# A minibinder interface on a bacterial HNH endonuclease

Target, a bacterial HNH endonuclease: MSKSRSRGSRGDGGSWSEAEKAAVWRKGDIIAGHDPRIWRSDKCGSKIKWDQYGTLGIYGWEIDHIKPVSRGGGDELSNLQPLHWSNNRSKGDDYPHWRCAS

Starting minibinder, 81 residues: QEEEEEEGLSEEEKDEAQEQRMVRFLLKDESLMKEFVERSKGLDPEEALMNAKILRIAARESGADEDLRELAEEQYAIYAQ

Here is the predicted structure of the unmutated complex.
Amino acid sequence: MSKSRSRGSRGDGGSWSEAEKAAVWRKGDIIAGHDPRIWRSDKCGSKIKWDQYGTLGIYGWEIDHIKPVSRGGGDELSNLQPLHWSNNRSKGDDYPHWRCAS
Amino acid sequence: QEEEEEEGLSEEEKDEAQEQRMVRFLLKDESLMKEFVERSKGLDPEEALMNAKILRIAARESGADEDLRELAEEQYAIYAQ
């Protein structure tokens, strides 16, 4: 019996490497006046903090499949983005149109 | 001109806005509040306090069940010391 995939994991449920995590992080928007190694903004404008990856902290973030895995999206970097966890939950499996957490 | 008006928010105001969005998000879903407690473990103490404050506000405003409200007060008390 296959387990359901955890939100924010690879398509097969596995963990991302540190190199993959860093590559996705760099797709986040730079915030003027903040160190981009520590702080970025997701597509919704929410601040995310590098070391809060995988947490539900106020700046916690996850790696999102832009085209969701459930819709056939793959693990290639072009299909990945960093999202604040609340925005990722608001998105769910919606594609191509989805809403940021309000 | 709209982009220039965004410069009127201080960094503190932007941070407060994100906190308020998180409170509103938690208000929609009591099961998320319980997960929020579990997934706050492992944050450093200052970050855990910030989460506990958000949770406390959300639990008080939502009319969450008594067990969840007690948990929120307990989490706050742990980190506010």
């Amino acid at each position: 019996m296959s387990k359901s995939r955890s939100r924010g994991s690879r398509g097969d449920g596995g963990s991302w490497s540190e190199a993959e995590k860093a590559a996705v992080w760099r797709k986040g928007d730079i915030i003027a006046g903040h160190d981009p190694r520590i702080w970025r903004s997701d597509k919704c404008g929410s601040k995310i903090k590098w070391d809060q990856y995988g947490t539900l902290g106020i700046y916690g973030w996850e790696i999102d499949h832009i085209k969701p895995v459930s819709r056939g999206g793959g693990d290639e970097l072009s299909n990945l983005q960093p999202l604040h966890w609340s925005n990722n939950r608001s998105k769910g499996d919606d594609y191509p149109h989805w809403r940021c957490a309000s | 001109q709209e982009e220039e008006e965004e410069e009127g928010l201080s960094e503190e105001e932007k941070d407060e806005a994100q906190e308020q969005r998180m409170v509103r998000f938690l208000l929609k879903d009591e099961s998320l509040m319980k997960e929020f407690v579990e997934r706050s473990k492992g944050l450093d103490p200052e970050e855990a306090l910030m989460n506990a404050k958000i949770l406390r506000i959300a639990a008080r405003e939502s009319g969450a069940d008594e067990d969840l409200r007690e948990l929120a007060e307990e989490q706050y008390a742990i980190y506010a010391q």

The site centres on a target loop running through Leu56, Gly57, Ile58 and Tyr59. It is flanked by the target's Lys47 and Lys49 and by a helical patch around its Trp85 and Arg89. Binder helix 1 spans the site, from Asp15 at target Lys47 to Phe25 at target Trp85. Binder helices 2 and 3, with Leu43 in the loop between them, meet the central loop.

All structures and binding changes here are computed, and none is measured in the lab. Each candidate adds substitutions to the parent, meaning the best design so far, and substitutions always refer to the binder.

## The Trp85 patch and the Lys49 edge

When Leu32Ala/Asn51Ser is introduced, the predicted complex is about as tight as before. Binder Leu32 rests against target Trp85, and binder Asn51 hydrogen-bonds to the backbone of target Leu56 and Ile58. The shorter replacements give up these contacts and only graze the target. Binder Phe36 also leaves Trp85, while binder Leu26 moves against it, which may partly compensate. The starting design remains the parent.

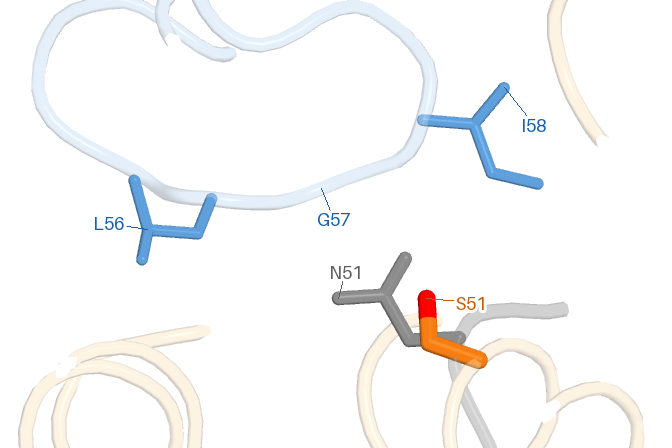
Asn51Ser beside target Leu56, Gly57 and Ile58, with the old side chain in gray, the new one in orange and target residues in blue. Each close-up shows one of several predicted models, with close polar atoms joined by dashes; the description keeps to bonds found in a majority of the models.

Were the binder to take on Leu32Arg, the expected result would be a large loss of binding. The candidate cannot be placed reliably on the target, so its contacts are unknown. Since alanine is tolerated here alongside Asn51Ser, the likely problem is what arginine adds: a long, positive side chain near target Trp85 and the similarly charged Arg89. Leucine stays.

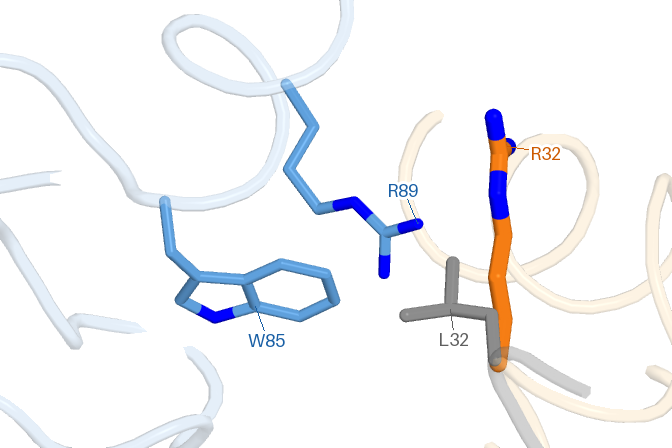
Leu32Arg with target Trp85 and Arg89.

Swapping in Glu47Phe is predicted to leave the design a stronger binder. The glutamate forms a salt bridge with target Lys49 and a hydrogen bond with target Gln52, but also lies near the target's negative Asp51. Phenylalanine instead lies against target Lys49 and Tyr59. Relief of charge repulsion, together with a ring covering nonpolar surface, plausibly outweighs the lost polar contacts. This candidate becomes the parent.

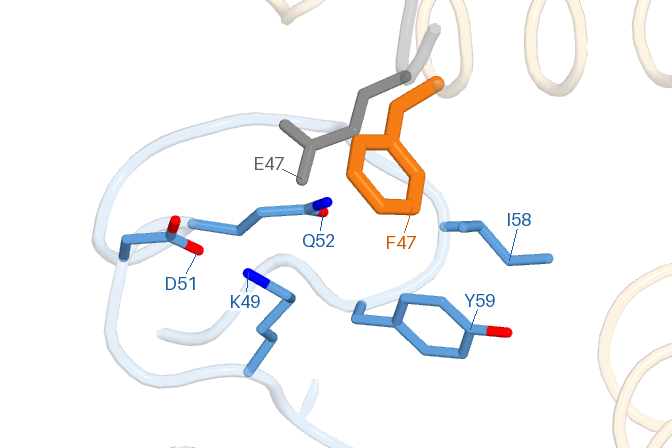
Glu47Phe among target Lys49, Asp51, Gln52, Ile58 and Tyr59.

## Binder helix 2 and the surface around target Leu56 and Ile58

Modelled binding after Leu32Tyr/Phe36Val deteriorates sharply. In the parent, both binder residues touch target Trp85, and Phe36 also covers target Leu56. The new tyrosine merely brushes target Arg89, the valine scarcely reaches Leu56, and binder Asn51 loses its hydrogen bond to the Leu56 backbone. The pair appears to dismantle a hydrophobic cluster, though neither substitution can be blamed alone, and both are dropped.

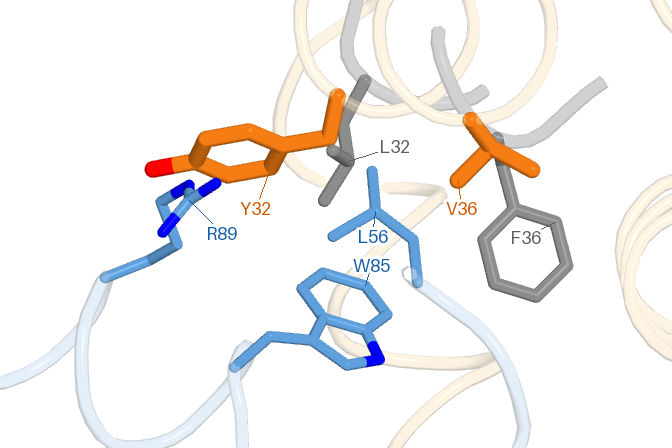
Leu32Tyr/Phe36Val with target Leu56, Trp85 and Arg89.

All told, the Arg24Lys/Glu35Met variant is predicted to bind far more weakly. Methionine preserves the contact that binder Glu35 makes with target Leu56, but cannot form its salt bridge with target Arg89. At binder position 24, only a faint contact with target Ser102 disappears. The salt bridge is therefore the likelier cause, although the pair does not isolate it. The parent is unchanged.

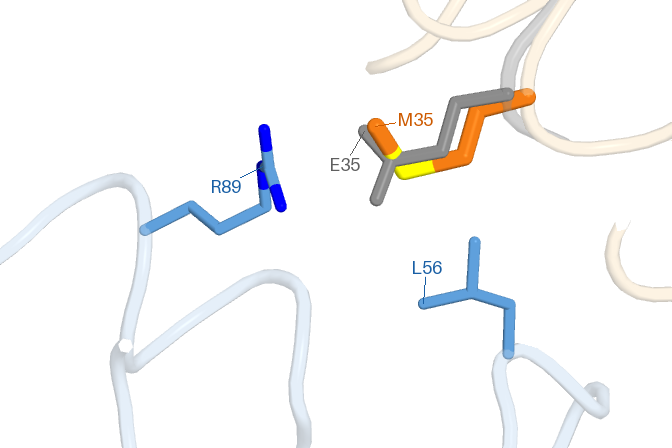
Glu35Met beside target Leu56 and Arg89.

When Glu16Lys/Glu19Ala is introduced, the modelled complex is tighter. Binder position 16 has no lasting contact with the target in either form. Binder Glu19 lies against target Ile58, which alanine hardly reaches. Removing a carboxylate from beside a hydrophobic residue may help, as may easing repulsion along a very acidic helix, but no new contact explains the gain. Both substitutions join Glu47Phe in the parent.

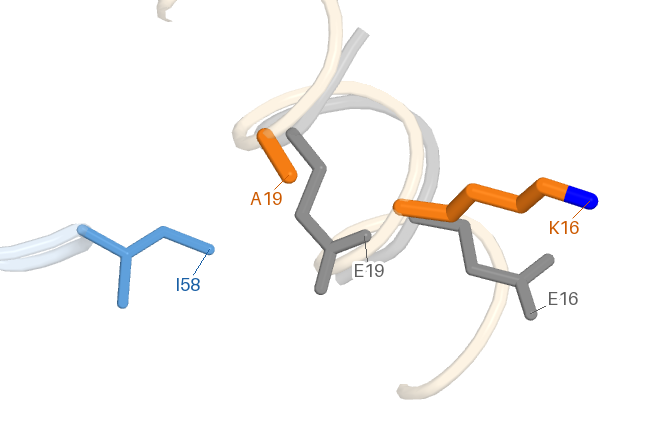
Glu16Lys/Glu19Ala with target Ile58.

Were the binder to take on Val37Lys, the result would be a large predicted loss of binding. Neither side chain holds a contact with the target, yet the interface shifts. Binder Phe25 and Phe36 leave target Trp85, and binder Gln18 leaves target Tyr59, while new contacts include binder Leu26 on Trp85. Valine may help set the binder's helices in position, so that lysine acts indirectly. The candidate is discarded.

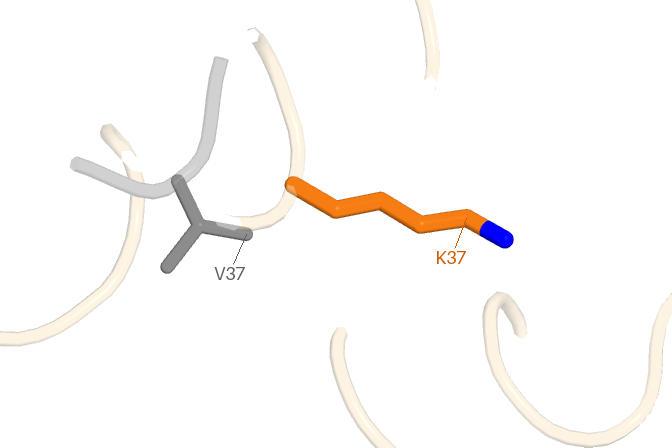
Val37Lys, with no target residue near enough to draw.

## Binder helix 3 and the loop leading into it

Swapping in Phe47Leu/Met50Tyr is expected to make the design a weaker binder. Leucine touches target Gln52 in place of the Lys49 and Tyr59 that phenylalanine covers, while tyrosine keeps methionine's contact with target Ile58. Binder Leu43 also slips off target Gln52 and Gly57. Losing the ring at position 47 is a plausible cause, but the bulkier tyrosine could contribute. Neither is kept.

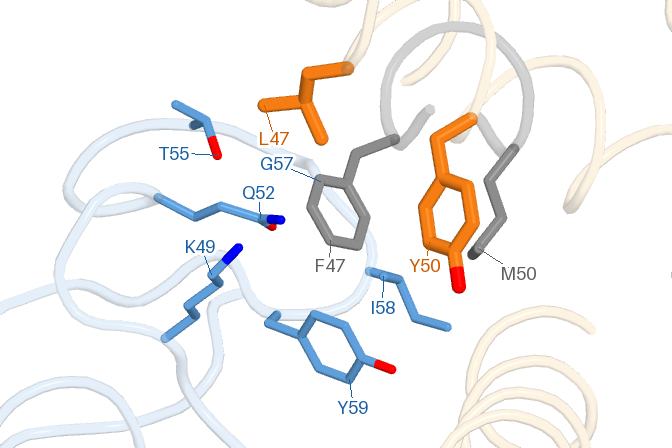
Phe47Leu/Met50Tyr with target Lys49, Gln52, Thr55, Gly57, Ile58 and Tyr59.

Computed binding after Glu35Met/Leu43Thr falls steeply. Methionine again forfeits the salt bridge to target Arg89. Binder Leu43 normally nestles against target Gln52, Thr55 and Gly57, whereas the shorter, more polar threonine has no stable contact. Binder Asn51 also loses its bond to the target Leu56 backbone. Either substitution could account for the drop, and the parent stands.

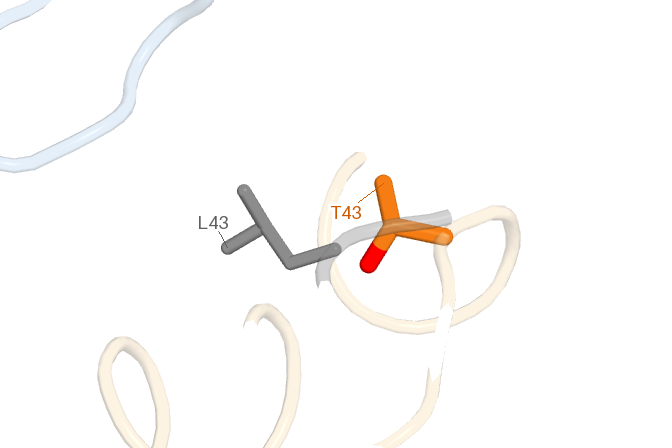
Leu43Thr, with the old binder overlaid on the new pose and no target residue near enough to draw.

## Along binder helix 1

All told, the Glu11Gln/Phe25Gln variant is predicted to bind much as the parent does. Binder Gln11 hydrogen-bonds to target Lys47, replacing a salt bridge there and contacts with target His34. Binder Phe25 covers target Trp85, Ser86, Arg89 and Ala101, whereas glutamine only skims the edge of that patch. The contacts do not explain why losing so much packing costs so little. The pair is not carried forward.

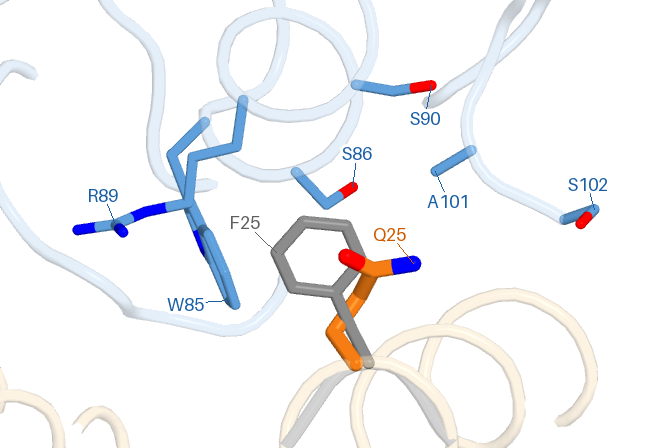
Phe25Gln with target Trp85, Ser86, Arg89, Ser90, Ala101 and Ser102.

When Phe25Lys is introduced, the predicted complex is far weaker. No trustworthy binding arrangement emerges, so lysine's contacts cannot be described. Neutral glutamine is tolerated in the preceding pair, which suggests that losing the ring is not the whole explanation. A positive charge close to target Arg89 may be what this patch rejects. The parent keeps Phe25.

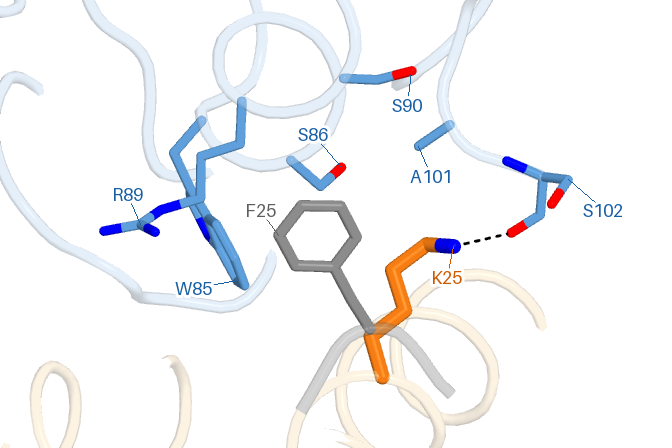
Phe25Lys with target Trp85, Ser86, Arg89, Ser90, Ala101 and Ser102.

Were the binder to take on Gln18Phe, the modelled result would be a loss of binding. The glutamine hydrogen-bonds to the backbone of target Lys47 and Ile58. Phenylalanine fits against target Ser46, Ile58 and His84, but its ring cannot make those bonds. Other contacts rearrange, with binder Arg21 reaching target Ala101 and binder Leu32 leaving target Trp85. Nonpolar packing seems a poor substitute where backbone groups need partners, and glutamine stays.

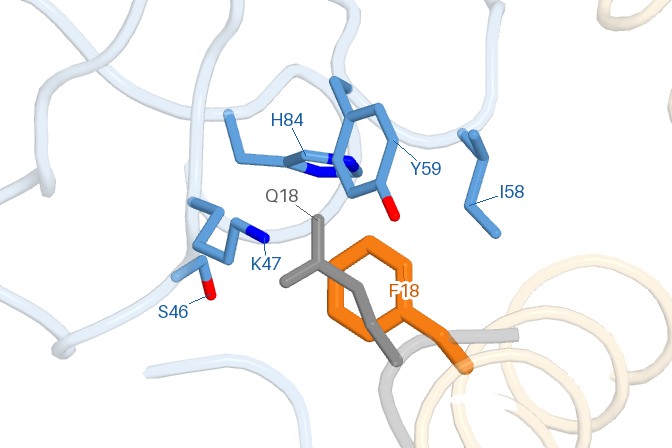
Gln18Phe among target Ser46, Lys47, Ile58, Tyr59 and His84.

Swapping in Phe25Glu/Leu43Gln is predicted to leave a much weaker binder. Glutamate still lies against target Trp85, Ser86 and Ala101, but forms no salt bridge with target Arg89. Gln43 of the binder disengages from the target loop, and binder Asn51 loses its bond to target Leu56. The same happens in the candidate carrying Leu43Thr, which casts suspicion on position 43, though a charge at position 25 may also be costly. Both are dropped.

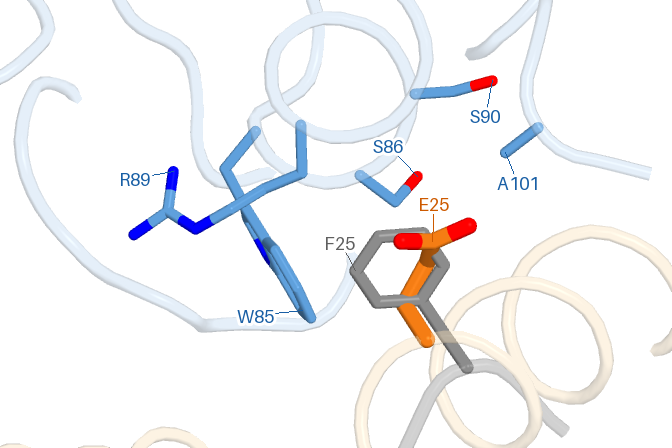
Phe25Glu with target Trp85, Ser86, Arg89, Ser90 and Ala101.

Predicted binding after Asp15Val/Met22Ile remains comparable. Isoleucine occupies methionine's place against target Ile58, His84 and Trp85, preserving a hydrophobic contact. Valine gives up aspartate's salt bridge with target Lys47 and hydrogen bond with target Tyr59. Those polar contacts may be worth little in competition with water, or the two substitutions may offset each other. The parent is retained.

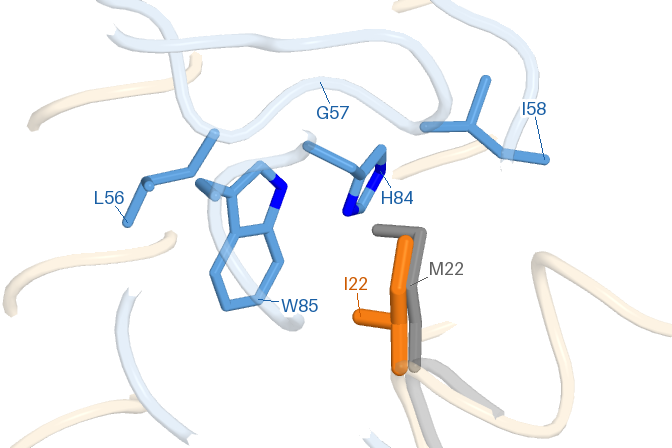
Met22Ile with target Leu56, Gly57, Ile58, His84 and Trp85.

All told, the Glu11Asp variant is expected to bind about as well as the parent. The shorter acid keeps the hydrogen bond to target His34, but loses the packing against that ring and the salt bridge to target Lys47. Together with the earlier glutamine, this suggests that binder position 11 accepts several polar side chains. The substitution is not adopted.

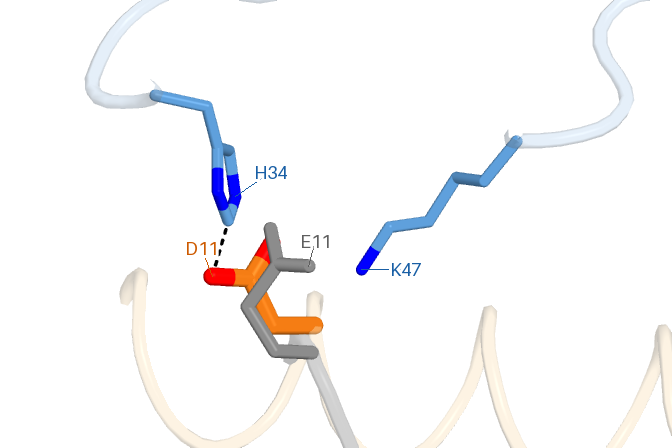
Glu11Asp beside target His34 and Lys47.

## The outer scaffold and the contact faces of helices 1 and 3

When Glu30Pro/Ile78Lys is introduced, the computed complex is tighter. Neither binder position has a persistent target contact before or after, so direct contacts do not explain the gain. Proline near the start of helix 2 may stiffen the backbone, and lysine may suit the surface of helix 4 better than isoleucine. Neither effect is isolated, and both substitutions pass into the parent.

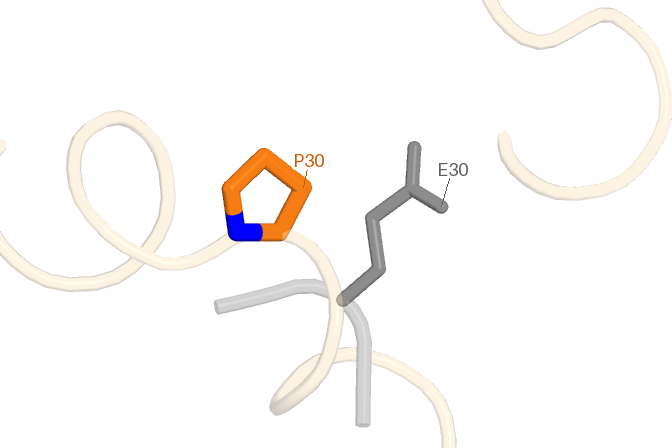
Glu30Pro, with no target residue near enough to draw.

Were the binder to take on Phe25Leu/Phe47Leu, the predicted result would be a loss of binding. Binder Leu25 holds on to target Trp85 and Ser86 but no longer covers target Arg89 and Ala101. Binder Leu47 leaves target Lys49 and only brushes target Tyr59. Hydrophobicity alone seems insufficient. Both candidates containing Phe47Leu fare worse, which points toward that position without isolating it. The parent keeps both rings.

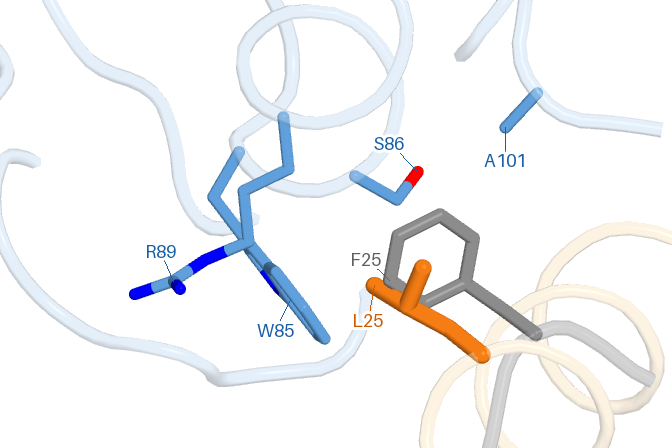
Phe25Leu with target Trp85, Ser86, Arg89 and Ala101.

Modelled binding after Arg21Ala/Asn51Met deteriorates greatly. Methionine loses asparagine's hydrogen bonds to the backbone of target Leu56 and Ile58 and finds no lasting contact in their place. Alanine hardly reaches target Ser102, and binder Arg24 loses its bond to that residue's backbone. Since serine is tolerated at binder position 51 without asparagine's bonds, methionine's length and nonpolar character may be the difficulty, though Arg21Ala could share the blame. The pair is rejected.

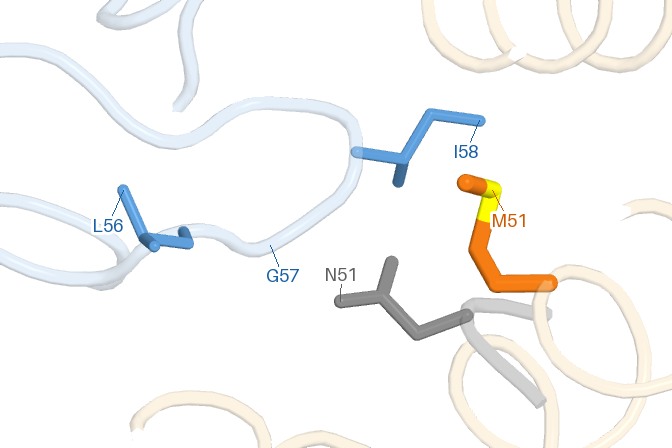
Asn51Met beside target Leu56, Gly57 and Ile58.

## The whole interface

The best design overall carries Glu16Lys/Glu19Ala/Glu30Pro/Glu47Phe/Ile78Lys. It is predicted to bind far better than the starting design, and its interface is modelled with confidence.

Final sequence: QEEEEEEGLSEEEKDKAQAQRMVRFLLKDPSLMKEFVERSKGLDPEFALMNAKILRIAARESGADEDLRELAEEQYAKYAQ

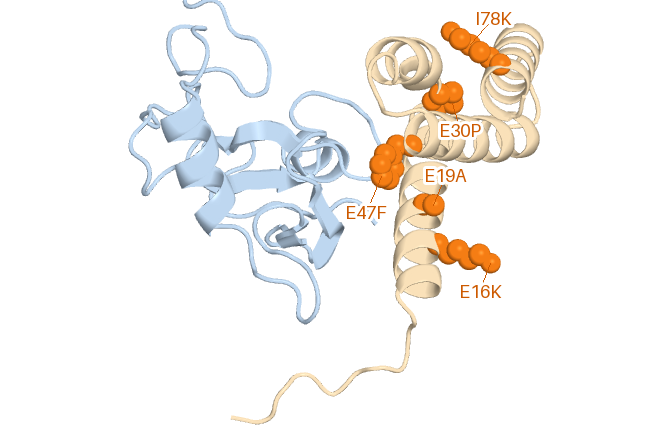
The final complex, with the target in pale blue, the binder in pale orange and side chains that differ from the start as orange spheres.

Along the target's central loop, the predictions favor polar partners for the backbone, surrounded by nonpolar packing. Binder position 18 prefers glutamine to phenylalanine, and position 51 appears to suit a compact polar residue. At binder position 47, an aromatic ring against target Lys49 and Tyr59 is preferred to an acid near target Asp51, the only gain traced to a single substitution. Binder Leu43 on the loop, Phe36 against target Leu56 and Trp85, and Glu35 paired with target Arg89 also look worth preserving, although that evidence comes from paired substitutions.

Near target Trp85, the predictions accept methionine or isoleucine at binder position 22 and support keeping Phe25, though glutamine is tolerated there in one pairing. Binder positions 11 and 15 appear permissive. Positions with little or no target contact still matter, since Glu16Lys/Glu19Ala and Glu30Pro/Ile78Lys both improve predicted binding. The substitutions most clearly disfavored are lysine at binder position 25 and arginine at 32, both beside the target's Trp85 and Arg89, and lysine at binder position 37, which seems to disturb that patch indirectly.